# Recognizing a thioredoxin domain with a helical minibinder

A surface that mixes exposed hydrophobic groups, charged side chains and open backbone sets a partner a double task: to cover the nonpolar parts while replacing the hydrogen bonds that polar atoms lose with their water. The site considered here, on a thioredoxin domain-containing protein from a Porticoccaceae bacterium, is such a surface.

Target sequence: MKKFVFILYSAIFLLQSGCSNKGVFELFEGGSLDFGDPGKFVIVNYWAKWCAPCREEIPELNELQQDFLNEVFVVGVNYDQPNEDILMKEKELLKVGFPTLKYDPRSYFGLPPVSVLPETLIIDHDGTLLHRLIGPQTKSSIESLIIGE

Starting minibinder, 92 residues: NSESEREAEEKIEEIKEALREAVKVLPALEFYKAYNVAQKEAYEALAKAAEENGYSEEDVAERLAEVFEEFERIMESRGWSSYGGAYGLNLQ

Predicted complex (target, then binder):
């Protein structure tokens, strides 16, 4: 009886652990990001192939991620939400060097839908939304907001 | 096909004229909304012309940047190019 109850309790615990993933968002490149406890600064960049200033800022964001690999995680959301094949072609075209979320995390943060591109969200390492920025950013502009925090 | 090229350039001139008026009267956020619509429409027209006439996607990107360079300069001079409504550290 005691061994059977222990096994049943362990099974129930495992099932409950697997059902509460509100802040967990999957990446097209594989893996996931937990916005509830990301462990790094997270830079969410909304972009589209038709957005000229998005195309200008993407190299800056690639460099930011490379230079701050241990402190920063840069992730994209494609505004047009294309299928995976189209997304990968567009990432190659625009030279997007950071992973892309399968789904838009805006509702998790209580934000309205994206209406203007480019938009960049800065989230701290405990999951708090720090900044919502509209217009193209540079490596320096984001760096100054993170360091000045 | 020269027809799709003419249609694209006519569309682009129409867009630029509308944006020149909008940039005089709209506040930053509202201008950005109009600007995004304009960019998407210009891209679609240029991409259609490129597909029909054998231009590369790089050619489309270069032309798109040329079309909107004037407005990028205006927005930069106004401090709009990185306009942000910061959510603020202490508001969360």
């Amino acid at each position: 009886m005691k061994k059977f109850v222990f096994i049943l309790y362990s099974a129930i615990f495992l099932l409950q652990s697997g059902c509460s993933n509100k802040g967990v968002f999957e990446l097209f490149e594989g893996g996931s990001l937990d916005f509830g406890d990301p462990g790094k600064f997270v830079i969410v960049n909304y972009w589209a192939k038709w957005c000229a200033p998005c195309r200008e800022e993407i190299p800056e964001l690639n460099e930011l991620q490379q230079d701050f690999l241990n402190e920063v995680f840069v992730v994209g959301v494609n505004y047009d939400q294309p299928n995976e094949d189209i997304l990968m072609k567009e990432k190659e075209l625009l030279k997007v060097g950071f992973p892309t979320l399968k789904y838009d995390p805006r509702s998790y943060f209580g934000l309205p839908p994206v209406s203007v591109l480019p938009e960049t969200l800065i989230i701290d390492h405990d999951g708090t939304l720090l900044h919502r920025l509209i217009g193209p950013q540079t490596k320096s502009s984001i760096e100054s907001l993170i360091i000045g925090e | 096909n020269s027809e799709s090229e003419r249609e694209a350039e006519e569309k682009i001139e129409e867009i630029k004229e509308a944006l020149r008026e909008a940039v005089k009267v709209l506040p930053a956020l509202e201008f950005y909304k109009a600007y995004n619509v304009a960019q998407k429409e210009a891209y679609e027209a240029l991409a259609k012309a490129a597909e029909e006439n054998g231009y590369s996607e790089e050619d489309v990107a270069e032309r798109l940047a040329e079309v909107f360079e004037e407005f990028e300069r205006i927005m930069e001079s106004r401090g709009w190019s990185s306009y942000g409504g910061a959510y603020g550290l202490n508001l969360q």

Structures and binding outcomes alike are computed predictions, not measurements. Each round makes replacements in the template, the best design so far, and is compared with it.

## The C-terminal loop and helix 2

Round 1 makes A86M in the binder's C-terminal loop, where alanine grazes target H131 and R132. With it in place, the target is predicted to be engaged about as well as by the template, which is kept. Methionine only brushes target I134 and Q137, probably burying little.

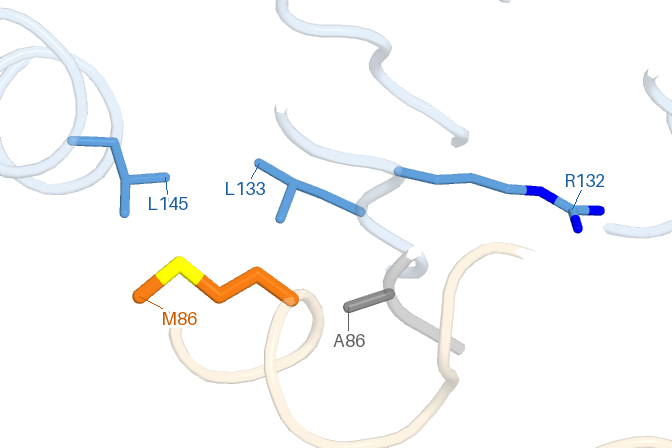
A86M near target R132, L133 and L145, with the old binder laid onto the new pose (old side chain gray, new orange, target residues blue). Dashes in these pictures mark polar contacts in a single prediction; the text follows the consensus of the predictions, so the two can differ.

Round 2 makes N36H/S81G. N36, on helix 2, lies against target W50, V116 and L117 and hydrogen-bonds to the L117 backbone; loop residue S81 skims target G135 and P136. The modelled association seems to deteriorate, and the pair is dropped. Histidine keeps those contacts and adds target Y79 and S115, while glycine still skims P136. Neither can yet be blamed separately.

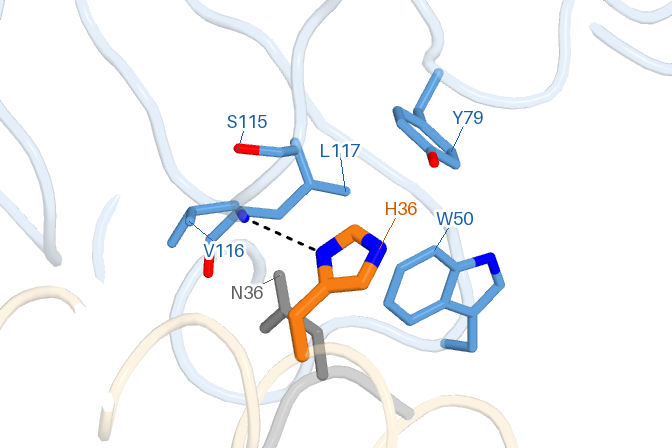
N36H among target W50, Y79, S115, V116 and L117.

Round 3, Q92L, changes the binder's terminal residue, which has no stable partner. The new sequence is predicted to bind with much the same tightness and is set aside. Leucine meets target L129, H131 and R132, but contacts at a presumably mobile chain end may be worth little.

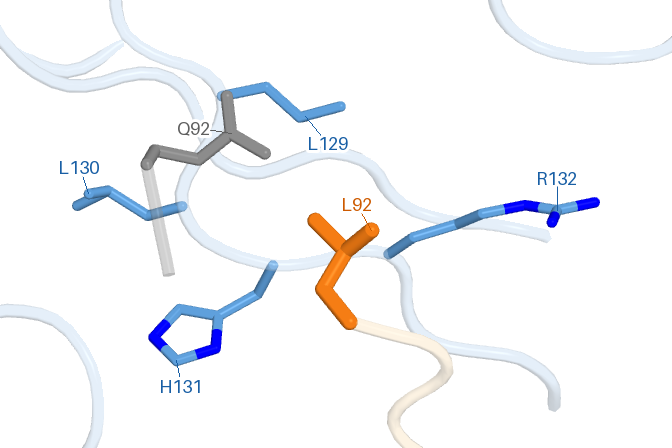
Q92L beside target L129, L130, H131 and R132, with the old binder superposed on the new pose.

Round 4 makes L29S/N36H on helix 2, where L29 rests on target V116 and N36 on target W50, V116 and L117. Predicted engagement is far worse than the template's, and both are discarded. The pose shifts, serine loses V116, and histidine keeps its packing without the backbone bond. Losing nonpolar cover and a hydrogen bond together plausibly loosens the helix.

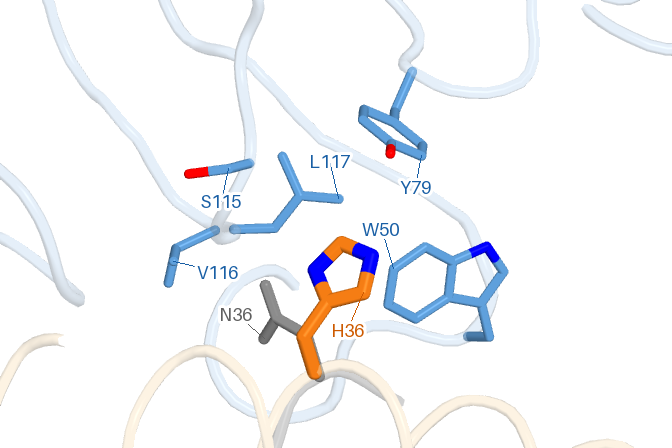
N36H with target W50, Y79, S115, V116 and L117.

Round 5, E52D, shortens a helix 2 side chain with no lasting target contact. The computed association seems to hold, and the template stays. Aspartate is equally unengaged, although binder S82 gains a hydrogen bond to the backbone of target P136.

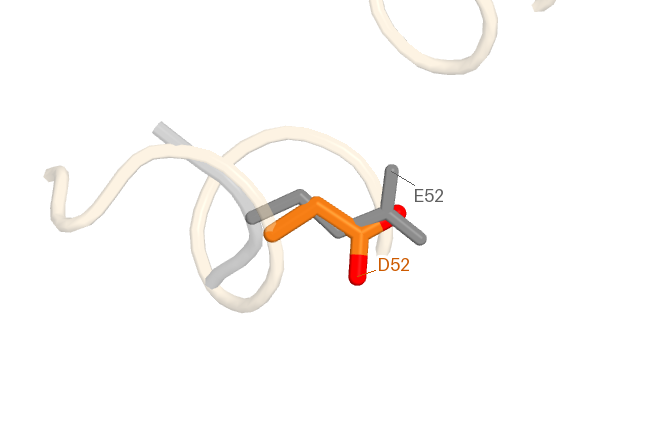
E52D, with no target residue near enough to draw.

Round 6 makes Y83H in the loop, where tyrosine pairs backbone to backbone with target I134. Predicted tightness is essentially unchanged, so tyrosine remains. Histidine loses that bond and merely grazes target T138, while binder Y87 settles on I134, perhaps compensating.

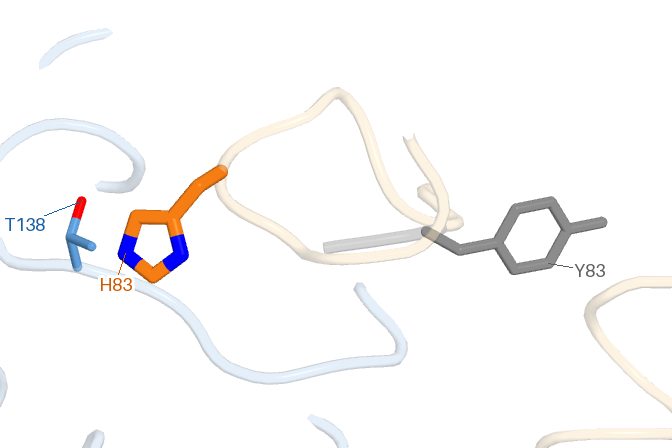
Y83H near target T138, with the old binder superposed on the new pose.

Round 7, L89A, trims a loop residue lacking a steady partner. The modelled target is engaged about as well as before, and leucine is retained. Alanine just reaches target R132, suggesting there is little here to lose.

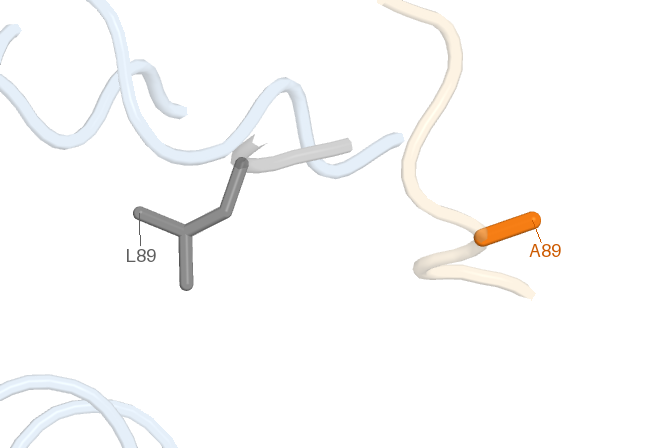
L89A, with the old binder superposed on the new pose and no target residue in drawing range.

## Helix 3 and the target's loop segments

Round 8 makes E57Q on helix 3, where glutamate forms a salt bridge with target R55 and touches target L93. The predicted association seems to hold, leaving the template unchanged. Glutamine keeps only L93, and a shifted pose brings binder E72 onto target P53 and binder S81 onto target P136. The salt bridge appears dispensable.

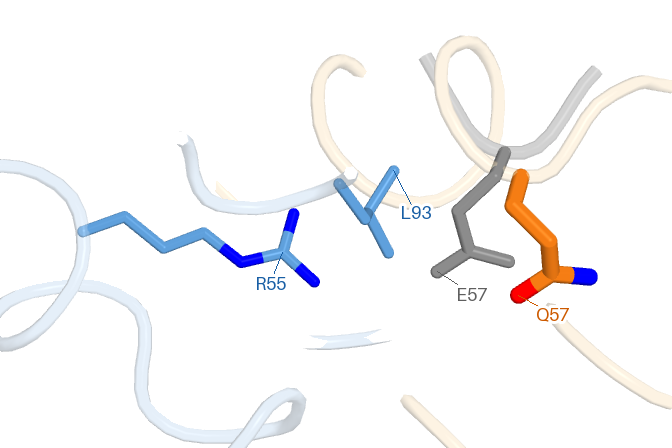
E57Q with target R55 and L93.

Round 9 makes S82I/G84V; serine lightly touches target I134 and P136, and glycine target L133. This sequence is expected to bind about as tightly and is not adopted. In a shifted pose, both new side chains lie on I134, and their backbones bond to those of target I134 and R132, respectively. The loop may simply be trading comparable arrangements.

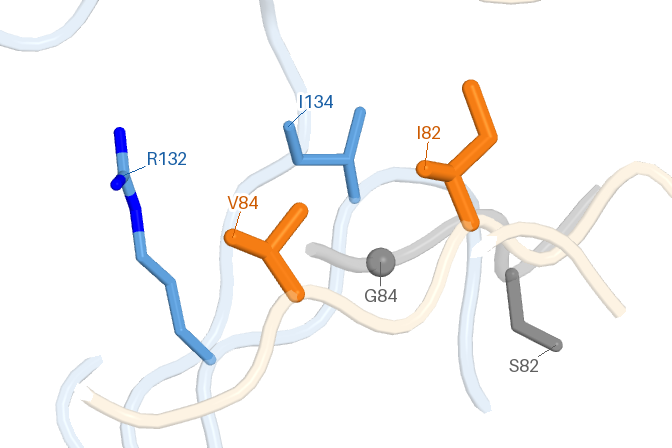
S82I/G84V beside target R132 and I134, with the old binder superposed on the new pose.

Round 10, L29R, replaces the leucine resting on target V116. The target is predicted to be engaged worse than by the template, so leucine stays. Arginine finds no stable partner and the pose shifts, with new contacts elsewhere. Like serine, it abandons the valine, which suggests that this position needs a nonpolar side chain.

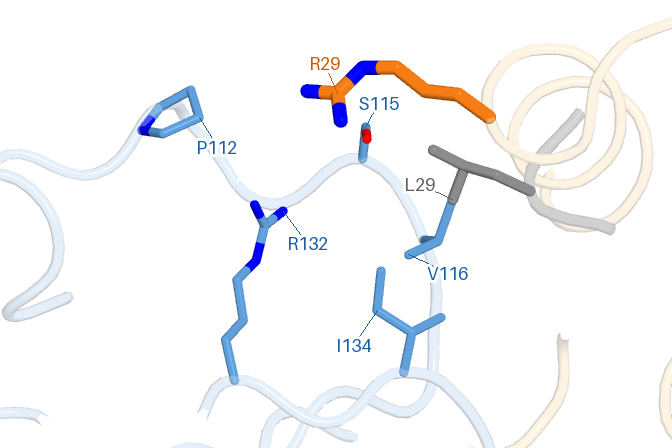
L29R near target P112, S115, V116, R132 and I134.

Round 11 makes N36H alone, at the asparagine bonded to the backbone of target L117. The computed association seems to deteriorate, and the replacement is rejected. Histidine preserves that bond and adds target Y79, but the pose shifts; the rigid ring may fit this template awkwardly. Histidine could thus account for round 2, while the larger loss in round 4 implicates L29S.

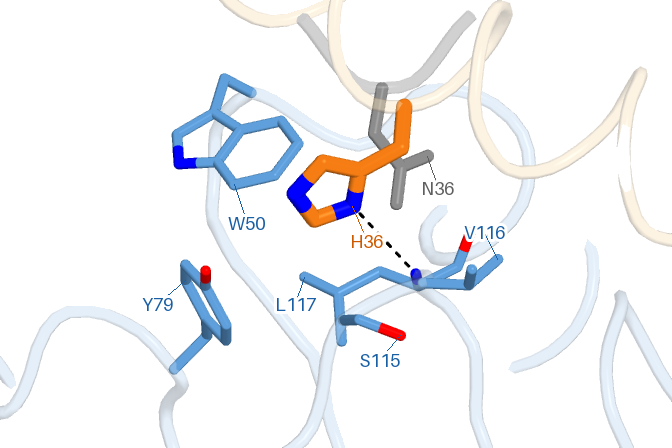
N36H against target W50, Y79, S115, V116 and L117.

## The helices around target W50 and R55

Round 12 makes Y87W in the loop, where tyrosine lies on target L111 and L129. Predicted binding is about as tight, and the template stands. The pose shifts and tryptophan only skims target I134 and P136, so the leucine contacts seem inessential.

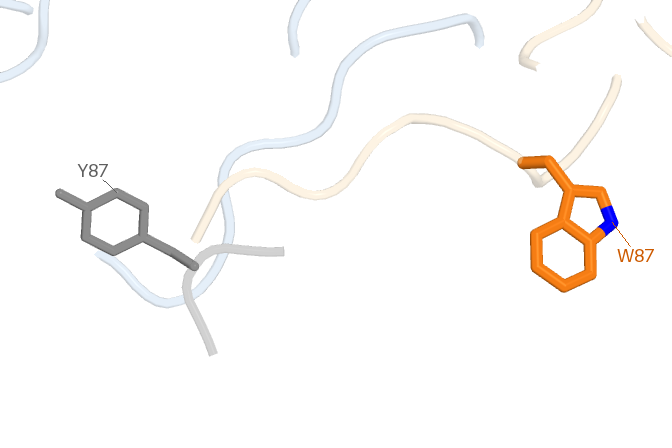
Y87W, with the old binder superposed on the new pose and no target residue close enough to show.

Round 13, A61L, enlarges a helix 3 residue that touches target R55. With it in place, predicted engagement is better, and this design becomes the template. Leucine spans target R55 and L93, and its backbone hydrogen-bonds to R55. On helix 2, binder Y35 gains target P53, Q39 gains target W50, and Y43 bonds to target K49. The larger side chain probably fills spare room and seats both helices.

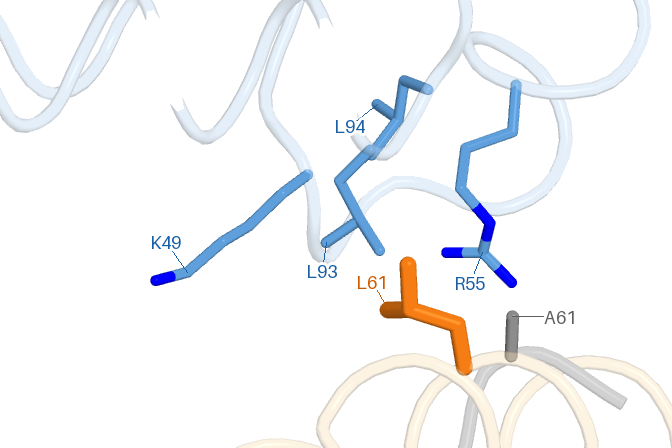
A61L among target K49, R55, L93 and L94.

Round 14, E72Q, removes a helix 3 negative charge close to target E56. The modelled association seems to hold, and glutamate is kept. Glutamine has no steady contact; any repulsion it relieves is probably weak, perhaps screened by water.

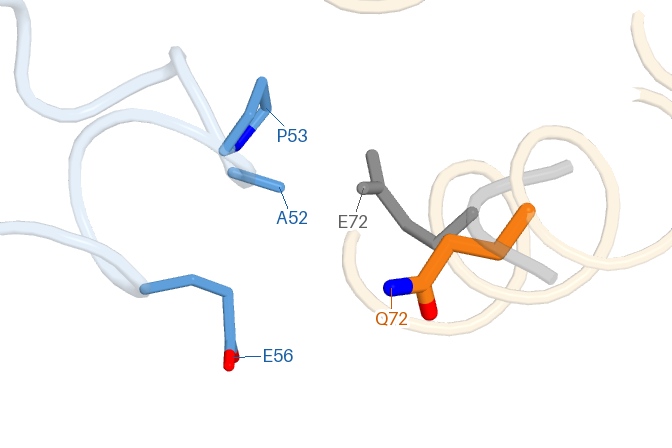
E72Q near target A52, P53 and E56.

Round 15 makes N36H in the template carrying L61, where asparagine touches target W50 and L117 and bonds to the latter's backbone. Computed tightness is about the same, and asparagine stays. In a shifted pose, histidine bonds to the backbones of target S115 and L117, and binder Y32 also bonds to the L117 backbone. Histidine's earlier cost apparently depends on its surroundings.

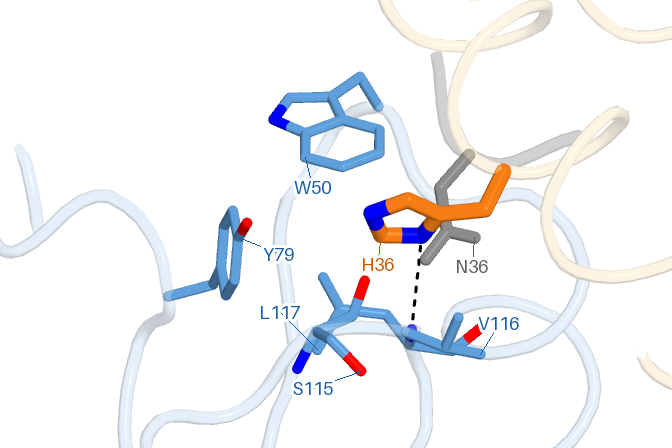
N36H beside target W50, Y79, S115, V116 and L117.

Round 16 makes L64Q on helix 3, where leucine leans on target W50. The target is predicted to be engaged better, and the replacement joins the template. Glutamine hydrogen-bonds to the W50 backbone and to target R55, although binder Y35 leaves target P53. An amide both donates and accepts hydrogen bonds, so it likely satisfies polar groups that leucine cannot.

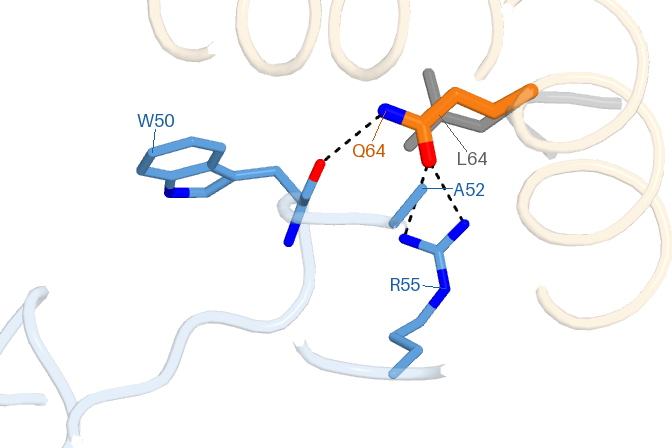
L64Q with target W50, A52 and R55.

Round 17, E58Q, neutralizes a helix 3 residue lying against target L93. The predicted association seems to hold, and the template is unchanged. Glutamine only grazes L93, suggesting that neither the charge nor this contact matters much.

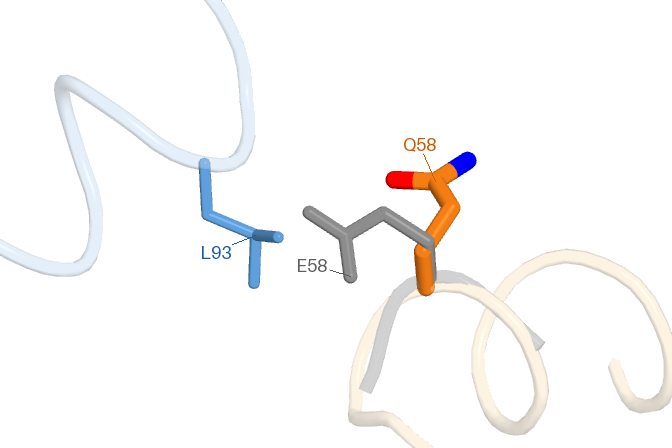
E58Q beside target L93.

Round 18 makes N36K/S82G. Asparagine contacts target W50, V116 and L117, bonding to the L117 backbone, and serine rests on target P136. The sequence containing both is predicted to bind more tightly and becomes the template. Lysine extends the packing to target Y79 and S115, exchanging the L117 bond for bonds to Y79 and the S115 backbone. Glycine's backbone bonds to target T138 and the P136 backbone. Lysine's flexible reach and glycine's freedom to turn may each help, but their effects are not separated.

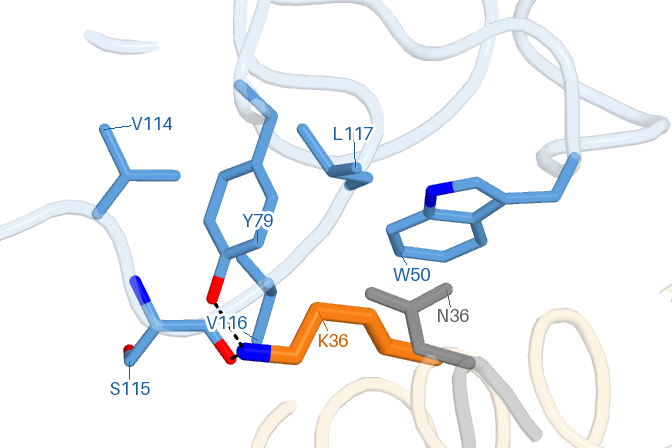
N36K among target W50, Y79, V114, S115, V116 and L117.

## The whole interface

The best design carries N36K/A61L/L64Q/S82G. It is predicted to bind far better than the starting design, with a confidently modelled interface.

Final sequence: NSESEREAEEKIEEIKEALREAVKVLPALEFYKAYKVAQKEAYEALAKAAEENGYSEEDVLERQAEVFEEFERIMESRGWSGYGGAYGLNLQ

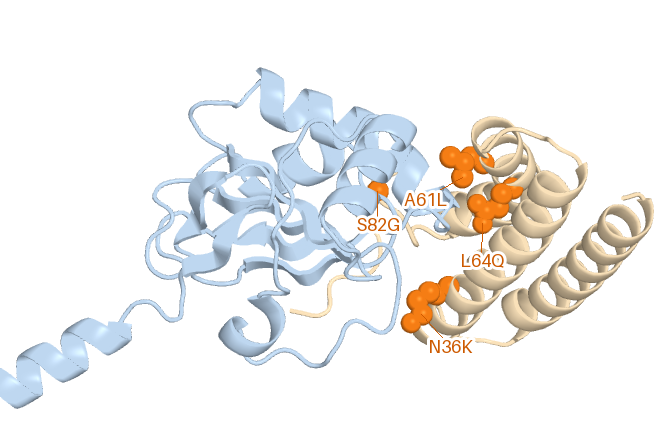
The final complex, with the target pale blue, the binder pale orange and side chains that differ from the start as orange spheres.

The predictions favor a binder that surrounds target W50 and covers its neighbors. On helix 2, Y32 and K33 cover target V116, Y35 and Q39 meet target P53, and Q39, K40 and Y43 flank W50, although none of these positions is varied. At binder position 36, the favored design has a long, flexible hydrogen-bond donor, lysine, tested only alongside glycine at 82.

The clearest preferences lie on helix 3: a larger aliphatic side chain at 61, spanning target R55 and L93, and an amide at 64, bonding to R55 and the W50 backbone. The individual charges at binder positions 57, 58 and 72 appear to matter little. The binder's loop finishes with backbone bonds along target R132, I134 and P136, yet replacements confined to it leave predicted binding about the same.

The predictions disfavor polar or charged replacements for binder L29, even though it is not among the final contacts, and histidine at 36, which is neutral at best. They also caution against judging a replacement by added contacts alone, since these accompany losses and ties as well as gains.